Designing a minibinder for a Micromonospora DUF4259 protein

The target is a DUF4259 domain-containing protein from an unclassified Micromonospora.

Target sequence: MHVVGNWGERIFDDDDAANFSYQLDDLSEEDRSACLKSALEMVVSKGHRFDGRDGVYAVAAAALVARELEGGDDFKSVICGPSNPIPPPTRELIEIAERAVLVFLDERSSTDWWFGHDLDDRSFRSMLNQLRTVLSGGLSGNPAALW

The starting minibinder, 91 residues long: SLNISPAEFKSLEDFEEFLNELAEEFKENGIISEEQAEIVGEVIAEIVELIEKKELEEAKKLVKEKLRDFPKEVRFMIYRVIYKGWRQLNQ

This is the structural model for those sequences.
């Protein structure tokens, strides 16, 4: 499989992320959300000491949350990734995803797990900041509340 | 892309046969060479042993490591079949 274009396709064009997506496709709707929460919690609980597969799973989970939110279209996928959607993310799930992204952005966190040979630190951090922006928007995303 | 959606595995033998057919399809379609198909065949035999021993994570790691220089299409399709076989044979 090859990926051209957006972050959603690129995130899932990875061996571990691909395997995660196949796991998700075999779960019920409720279990898919729980699986995402568990992946995100693993990174949050370990902090900068998370291992690379934890990182791949959590960034994939964060992308699946973000693509359901306003501004999240770059995290959608057609070719790579799970075939079945998650339910609309709860506020709790969005909060945990944002916290996981903040762990990735911590200077102490390893970045060598992301793409192996294709890791470009500037591009990776740009993607993480875009994820953070979308997730933060989802947490403050009642338009009436912004007025 | 090869059609794995209707695959159903009643035994490790069915699982192995499907993986071998997949490798042959990759070869016939020019995705891998004859030499590469032989390597995939050896990896398939190891995958089957690992699944029999209920070592799913080791089977996935084997594919990633042994087929790292193969097209991603080959590895990802093998992962899909591994997960399908794991689920169906370890119920």
């Amino acid at each position: 499989m090859h990926v051209v274009g957006n972050w959603g396709e690129r995130i899932f064009d990875d061996d571990d992320a691909a395997n995660f997506s196949y796991q998700l496709d075999d779960l019920s709707e409720e279990d898919r959300s729980a699986c995402l929460k568990s992946a995100l919690e693993m990174v949050v609980s370990k902090g900068h000491r998370f291992d690379g597969r934890d990182g791949v799973y959590a960034v994939a989970a964060a992308a699946l949350v973000a693509r359901e939110l306003e501004g999240g279209d770059d995290f959608k996928s057609v070719i790579c990734g799970p075939s079945n959607p998650i339910p609309p993310p709860t506020r709790e799930l969005i909060e945990i995803a944002e916290r996981a992204v903040l762990v990735f952005l911590d200077e102490r966190s390893s970045t060598d797990w992301w793409f192996g040979h294709d890791l470009d630190d500037r591009s990776f951090r740009s993607m993480l900041n875009q994820l953070r922006t979308v997730l933060s928007g989802g947490l403050s995303g009642n338009p009436a509340a912004l007025w | 892309s090869l059609n794995i959606s209707p695959a159903e595995f009643k035994s490790l033998e069915d699982f192995e046969e499907f993986l071998n057919e997949l490798a042959e399809e990759f070869k016939e379609n020019g995705i891998i060479s004859e030499e590469q198909a032989e390597i995939v065949g050896e990896v398939i035999a190891e995958i089957v042993e690992l699944i029999e021993k209920k070592e799913l994570e080791e089977a996935k790691k084997l594919v990633k490591e042994k087929l790292r220089d193969f097209p991603k299409e080959v590895r990802f399709m093998i992962y899909r079949v591994i997960y399908k076989g794991w689920r169906q044979l370890n119920q």

The site on the target is largely helical and strongly acidic. It combines D13, D14, D15, D16 and D26 with the aromatic F12, Y22 and Y57, the small A18 and C80, the polar N19 and Q23, and the basic R53.

All structures and outcomes here are computed predictions, plausible but unconfirmed by measurement. Each round makes one change to the parent sequence, the best binder so far.

Round 1. Problem: Y79, in the binder's fourth helix, hydrogen-bonds to target D15 and lies against D15, N19 and Y22. What does changing Y to I at position 79 do? Solution: The variant greatly underperforms in silico and is dropped. No reliable complex emerges, probably because isoleucine has neither the hydroxyl nor the broad ring that these contacts use.

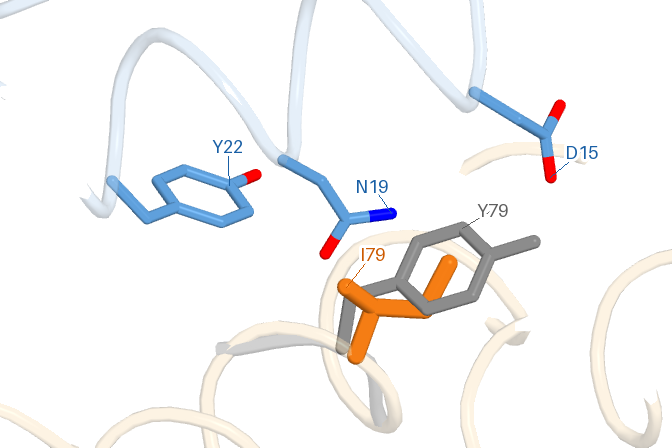
Y to I at position 79, with the old side chain gray, the new one orange and target D15, N19 and Y22 blue, overlaid on the parent's pose. Here and below, any dashes link polar atoms that lie close in one sampled model; some don't hold up in repeat predictions, and the text doesn't count them.

Round 2. Problem: Binder R80 rests against target Y22. How does R to H at position 80 fare? Solution: It underperforms the parent sequence in silico, so arginine stays. The binder's placement becomes uncertain, leaving no contacts to explain why.

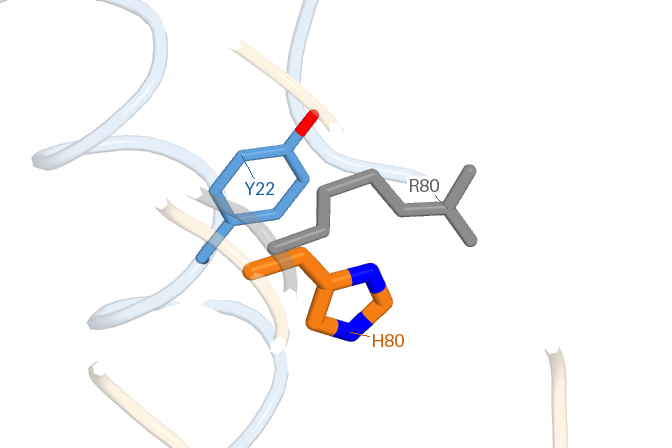
R to H at position 80, beside target Y22.

Round 3. Problem: E57, in the binder's third helix, forms a salt bridge with target R53. What follows from E to M at position 57? Solution: In silico the change underperforms, and it is discarded. The binder finds no dependable position, perhaps because neutral methionine cannot pair with the arginine's charge.

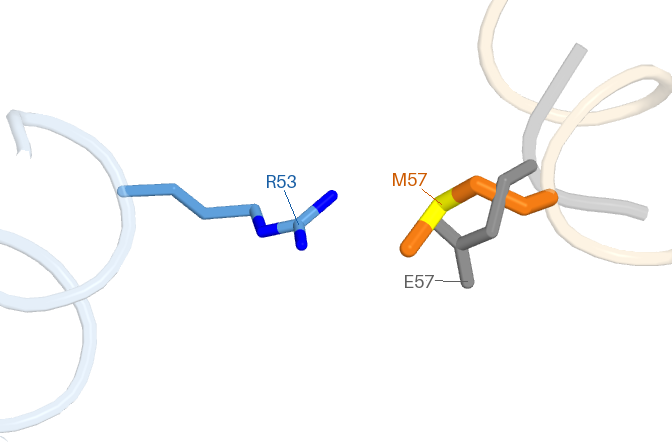
E to M at position 57, near target R53.

Round 4. Problem: Binder F76, in the fourth helix, nestles against target D13, D14, D15 and A18. What happens with F to L at position 76? Solution: Leucine underperforms by a wide margin in silico, and F76 remains. The complex is unresolved, suggesting that a smaller, branched hydrophobe cannot fill in for the flat ring.

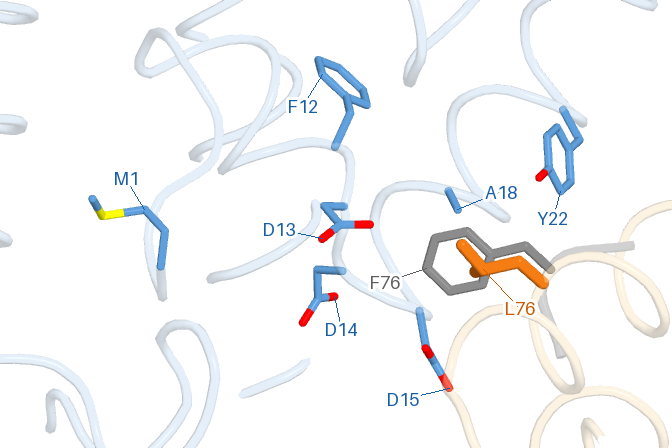
F to L at position 76, among target residues including D13, D14, D15 and A18.

Round 5. Problem: Further along that helix, binder Y83 touches target Y22, Q23 and D26. What comes of Y to W at position 83? Solution: The variant outperforms in silico and becomes the parent sequence. W83 keeps those neighbours and adds a hydrogen bond to D26. The larger ring and its NH donor likely suit this partly aromatic, partly acidic patch.

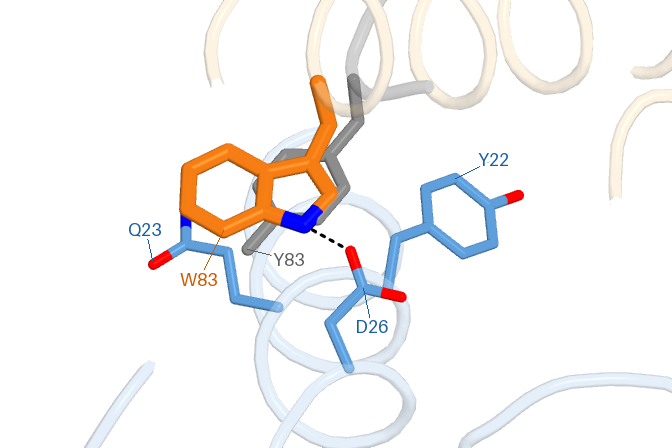
Y to W at position 83, with target Y22, Q23 and D26.

Round 6. Problem: Binder M77, also in the fourth helix, has no lasting contact with the target. What is the effect of M to P at position 77? Solution: Proline outperforms methionine in silico and is carried forward. It too makes no consistent target contact, and binder K72 loses its hydrogen bond to the backbone of target D13. Proline often bends helices and may adjust this one, but the contacts do not explain the gain.

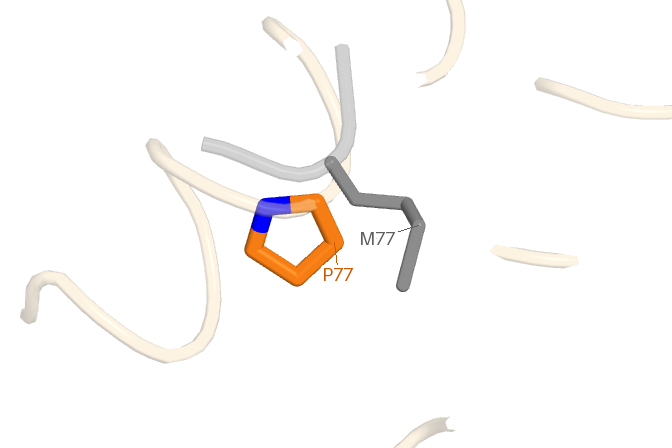
M to P at position 77, with no target residue close enough to draw.

Round 7. Problem: Binder F76 still meets target D13, D14, D15 and A18, and has a backbone hydrogen bond with target Y22. How does F to H at position 76 compare? Solution: It underperforms heavily in silico and is set aside. H76 touches D13 and A18 and hydrogen-bonds to D15, but the D14 and Y22 contacts disappear, and binder K64 stops leaning on D15. The new polar bond seems a poor trade for the wider contact.

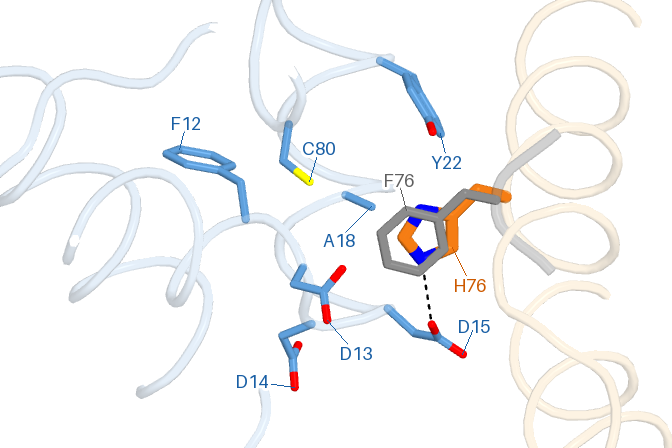
F to H at position 76, with nearby target residues including D13, D14, D15, A18 and Y22.

Round 8. Problem: Binder R75, in the fourth helix, makes a salt bridge with target D15. What does R to F at position 75 bring? Solution: The design underperforms severely in silico, so R75 stays. No trustworthy arrangement is found, plausibly because an uncharged ring cannot complement the aspartate.

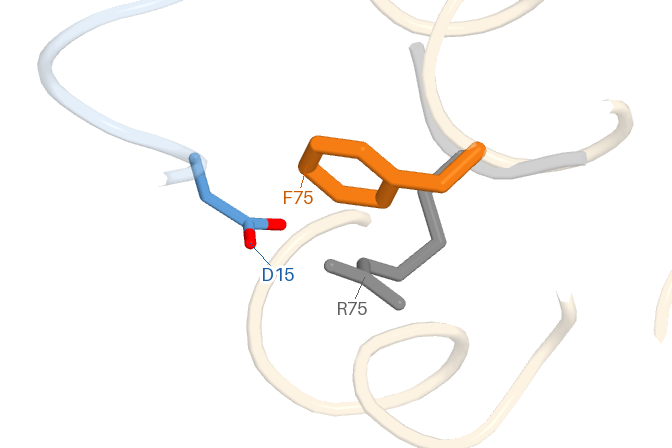
R to F at position 75, overlaid on the parent's pose beside target D15.

Round 9. Problem: Given the same salt bridge to target D15, what about R to H at position 75? Solution: This also falls far short, underperforming in silico, and is dropped. The docking is again uncertain. Histidine is polar, but probably too short and too seldom charged.

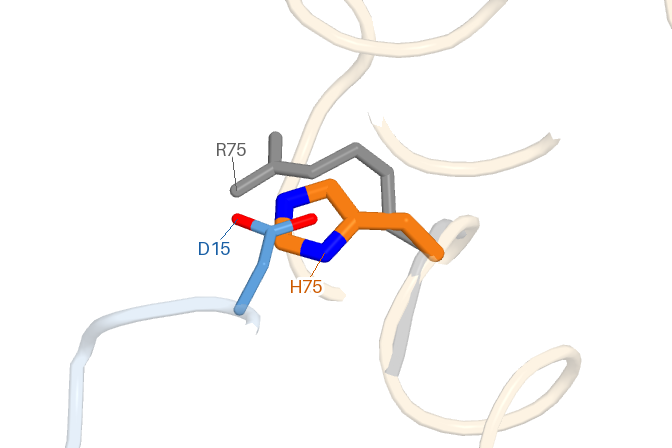
R to H at position 75, overlaid on the parent's pose beside target D15.

Round 10. Problem: Binder R80 still lies against target Y22. What does R to H at position 80 do in the current parent sequence? Solution: This time it outperforms in silico and is kept. H80 holds the Y22 contact, possibly ring against ring. Since the same change fails in round 2, its value apparently depends on W83, P77 or both.

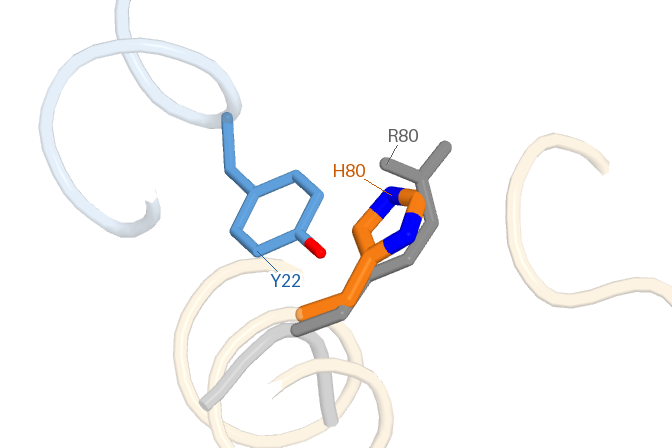
R to H at position 80, next to target Y22.

Round 11. Problem: Binder F76 retains its contacts with target D13, D14, D15, A18 and Y22. With H80 present, how does F to H at position 76 fare? Solution: Histidine underperforms in silico, and phenylalanine stays. H76 touches D13 and A18, hydrogen-bonds to D15 and the D13 backbone, and keeps the backbone bond with Y22. Yet it no longer fits against D14 or D15, nor binder K64 against D15, so close packing seems to matter more than added hydrogen bonds.

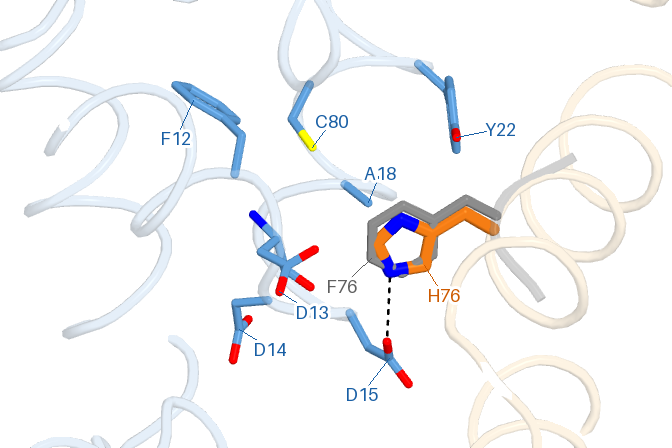
F to H at position 76, amid target residues including D13, D14, D15, A18 and Y22.

Round 12. Problem: Binder R75 remains paired with target D15. What results from R to K at position 75? Solution: In silico, lysine underperforms by a large margin and is rejected. The model cannot place the binder reliably. Charge alone appears insufficient, which points to arginine's reach and forked hydrogen-bonding tip.

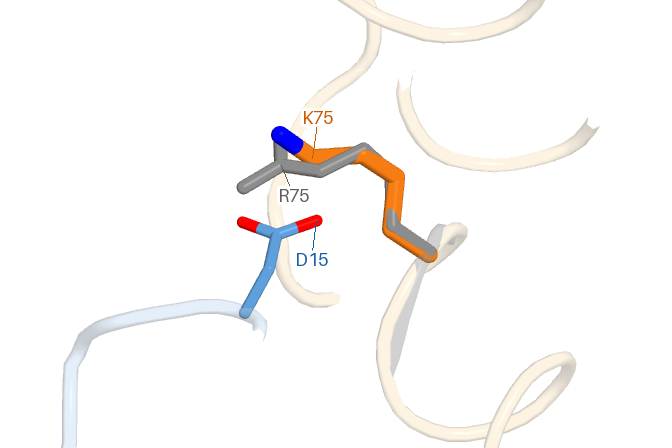
R to K at position 75, overlaid on the parent's pose beside target D15.

Round 13. Problem: K64, in the binder's third helix, touches target D15 and forms a salt bridge with D16. What happens with K to V at position 64? Solution: The variant underperforms sharply in silico and is discarded. No convincing complex forms in the model, likely because valine lacks both length and charge.

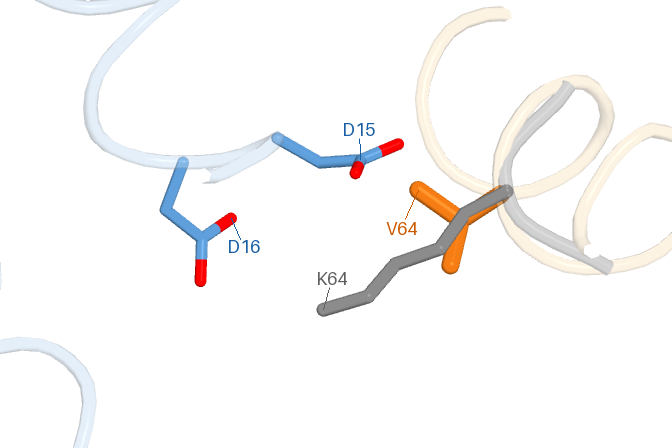
K to V at position 64, overlaid on the parent's pose with target D15 and D16.

Round 14. Problem: Binder K72, early in the fourth helix, contacts target C80 and D13, forming a salt bridge with the latter. What does K to N at position 72 do? Solution: It greatly underperforms in silico, so lysine remains. N72 only grazes D13, and the lost charge pair is the likely cost.

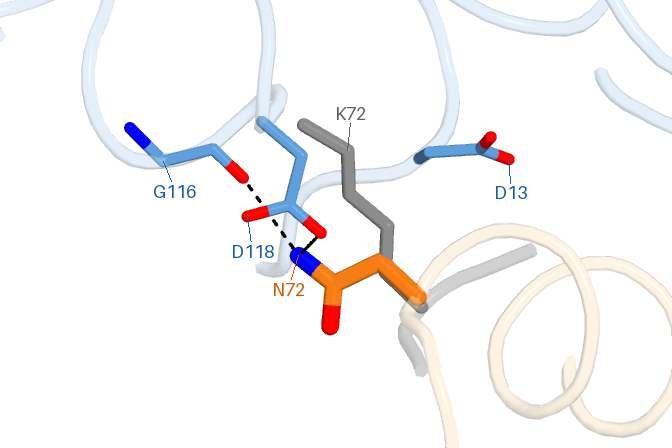
K to N at position 72, with the parent overlaid on the new pose near target D13, G116 and D118.

Round 15. Problem: Binder Y79 still hydrogen-bonds to target D15 and covers D15, N19 and Y22. What follows from Y to G at position 79? Solution: Glycine underperforms drastically in silico and is not adopted. The binder's position is unresolved. As with isoleucine, the missing ring and hydroxyl probably matter, and glycine may also loosen the helix.

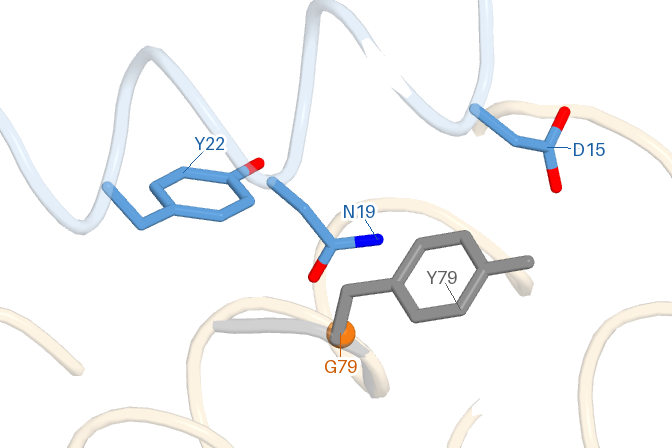
Y to G at position 79, overlaid on the parent's pose with target D15, N19 and Y22.

Round 16. Problem: Binder R87, late in the fourth helix, has a salt bridge to target D26. How does R to K at position 87 compare? Solution: It outperforms the parent sequence in silico and is retained. K87 scarcely reaches D26, which pairs with binder K84 in this design. That pairing may compensate, though the contacts leave the gain unexplained.

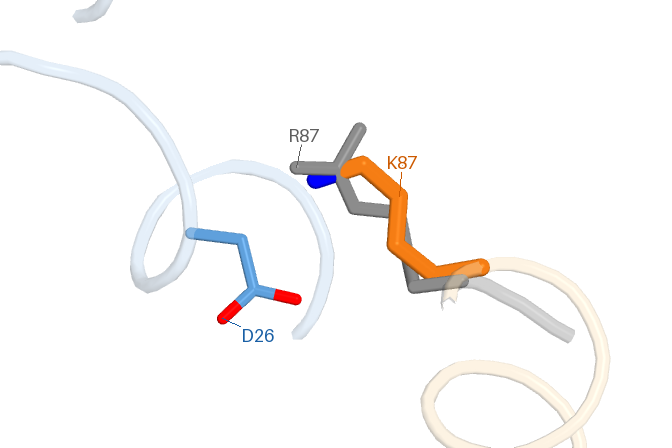
R to K at position 87, near target D26.

The best design carries P77, H80, W83 and K87, and it far outperforms the start in silico.

Final sequence: SLNISPAEFKSLEDFEEFLNELAEEFKENGIISEEQAEIVGEVIAEIVELIEKKELEEAKKLVKEKLRDFPKEVRFPIYHVIWKGWKQLNQ

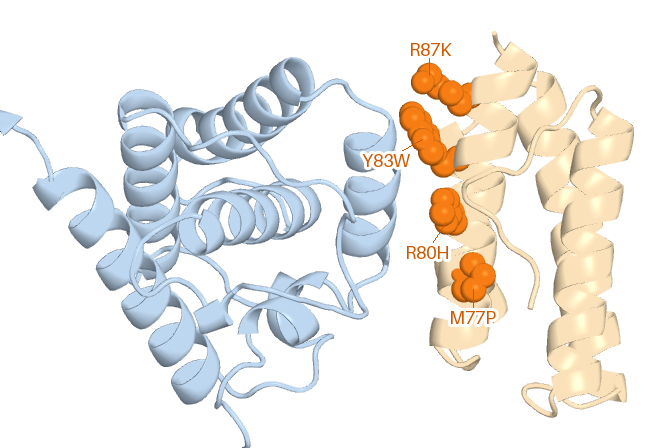
The final complex, with the target pale blue, the binder pale orange and the side chains that differ from the start as orange spheres.

What does this target want from a binder? The predictions favor a helix that lays aromatic rings along the site, with positive side chains meeting the aspartates. Binder K72, R75, K64 and K84 pair with target D13, D15, D16 and D26 respectively, while binder E57 complements target R53. The preferred binder rings are phenylalanine at 76, tyrosine at 79 for its bond to target D15, and tryptophan at 83 for its bond to target D26. Proline at 77 and lysine at 87 are favored despite little direct contact, and histidine at 80 helps only in the background containing P77 and W83.

The predictions argue against neutralizing binder positions 57, 64 or 72, against giving up the rings of F76 or Y79, and against replacing R75, even with lysine.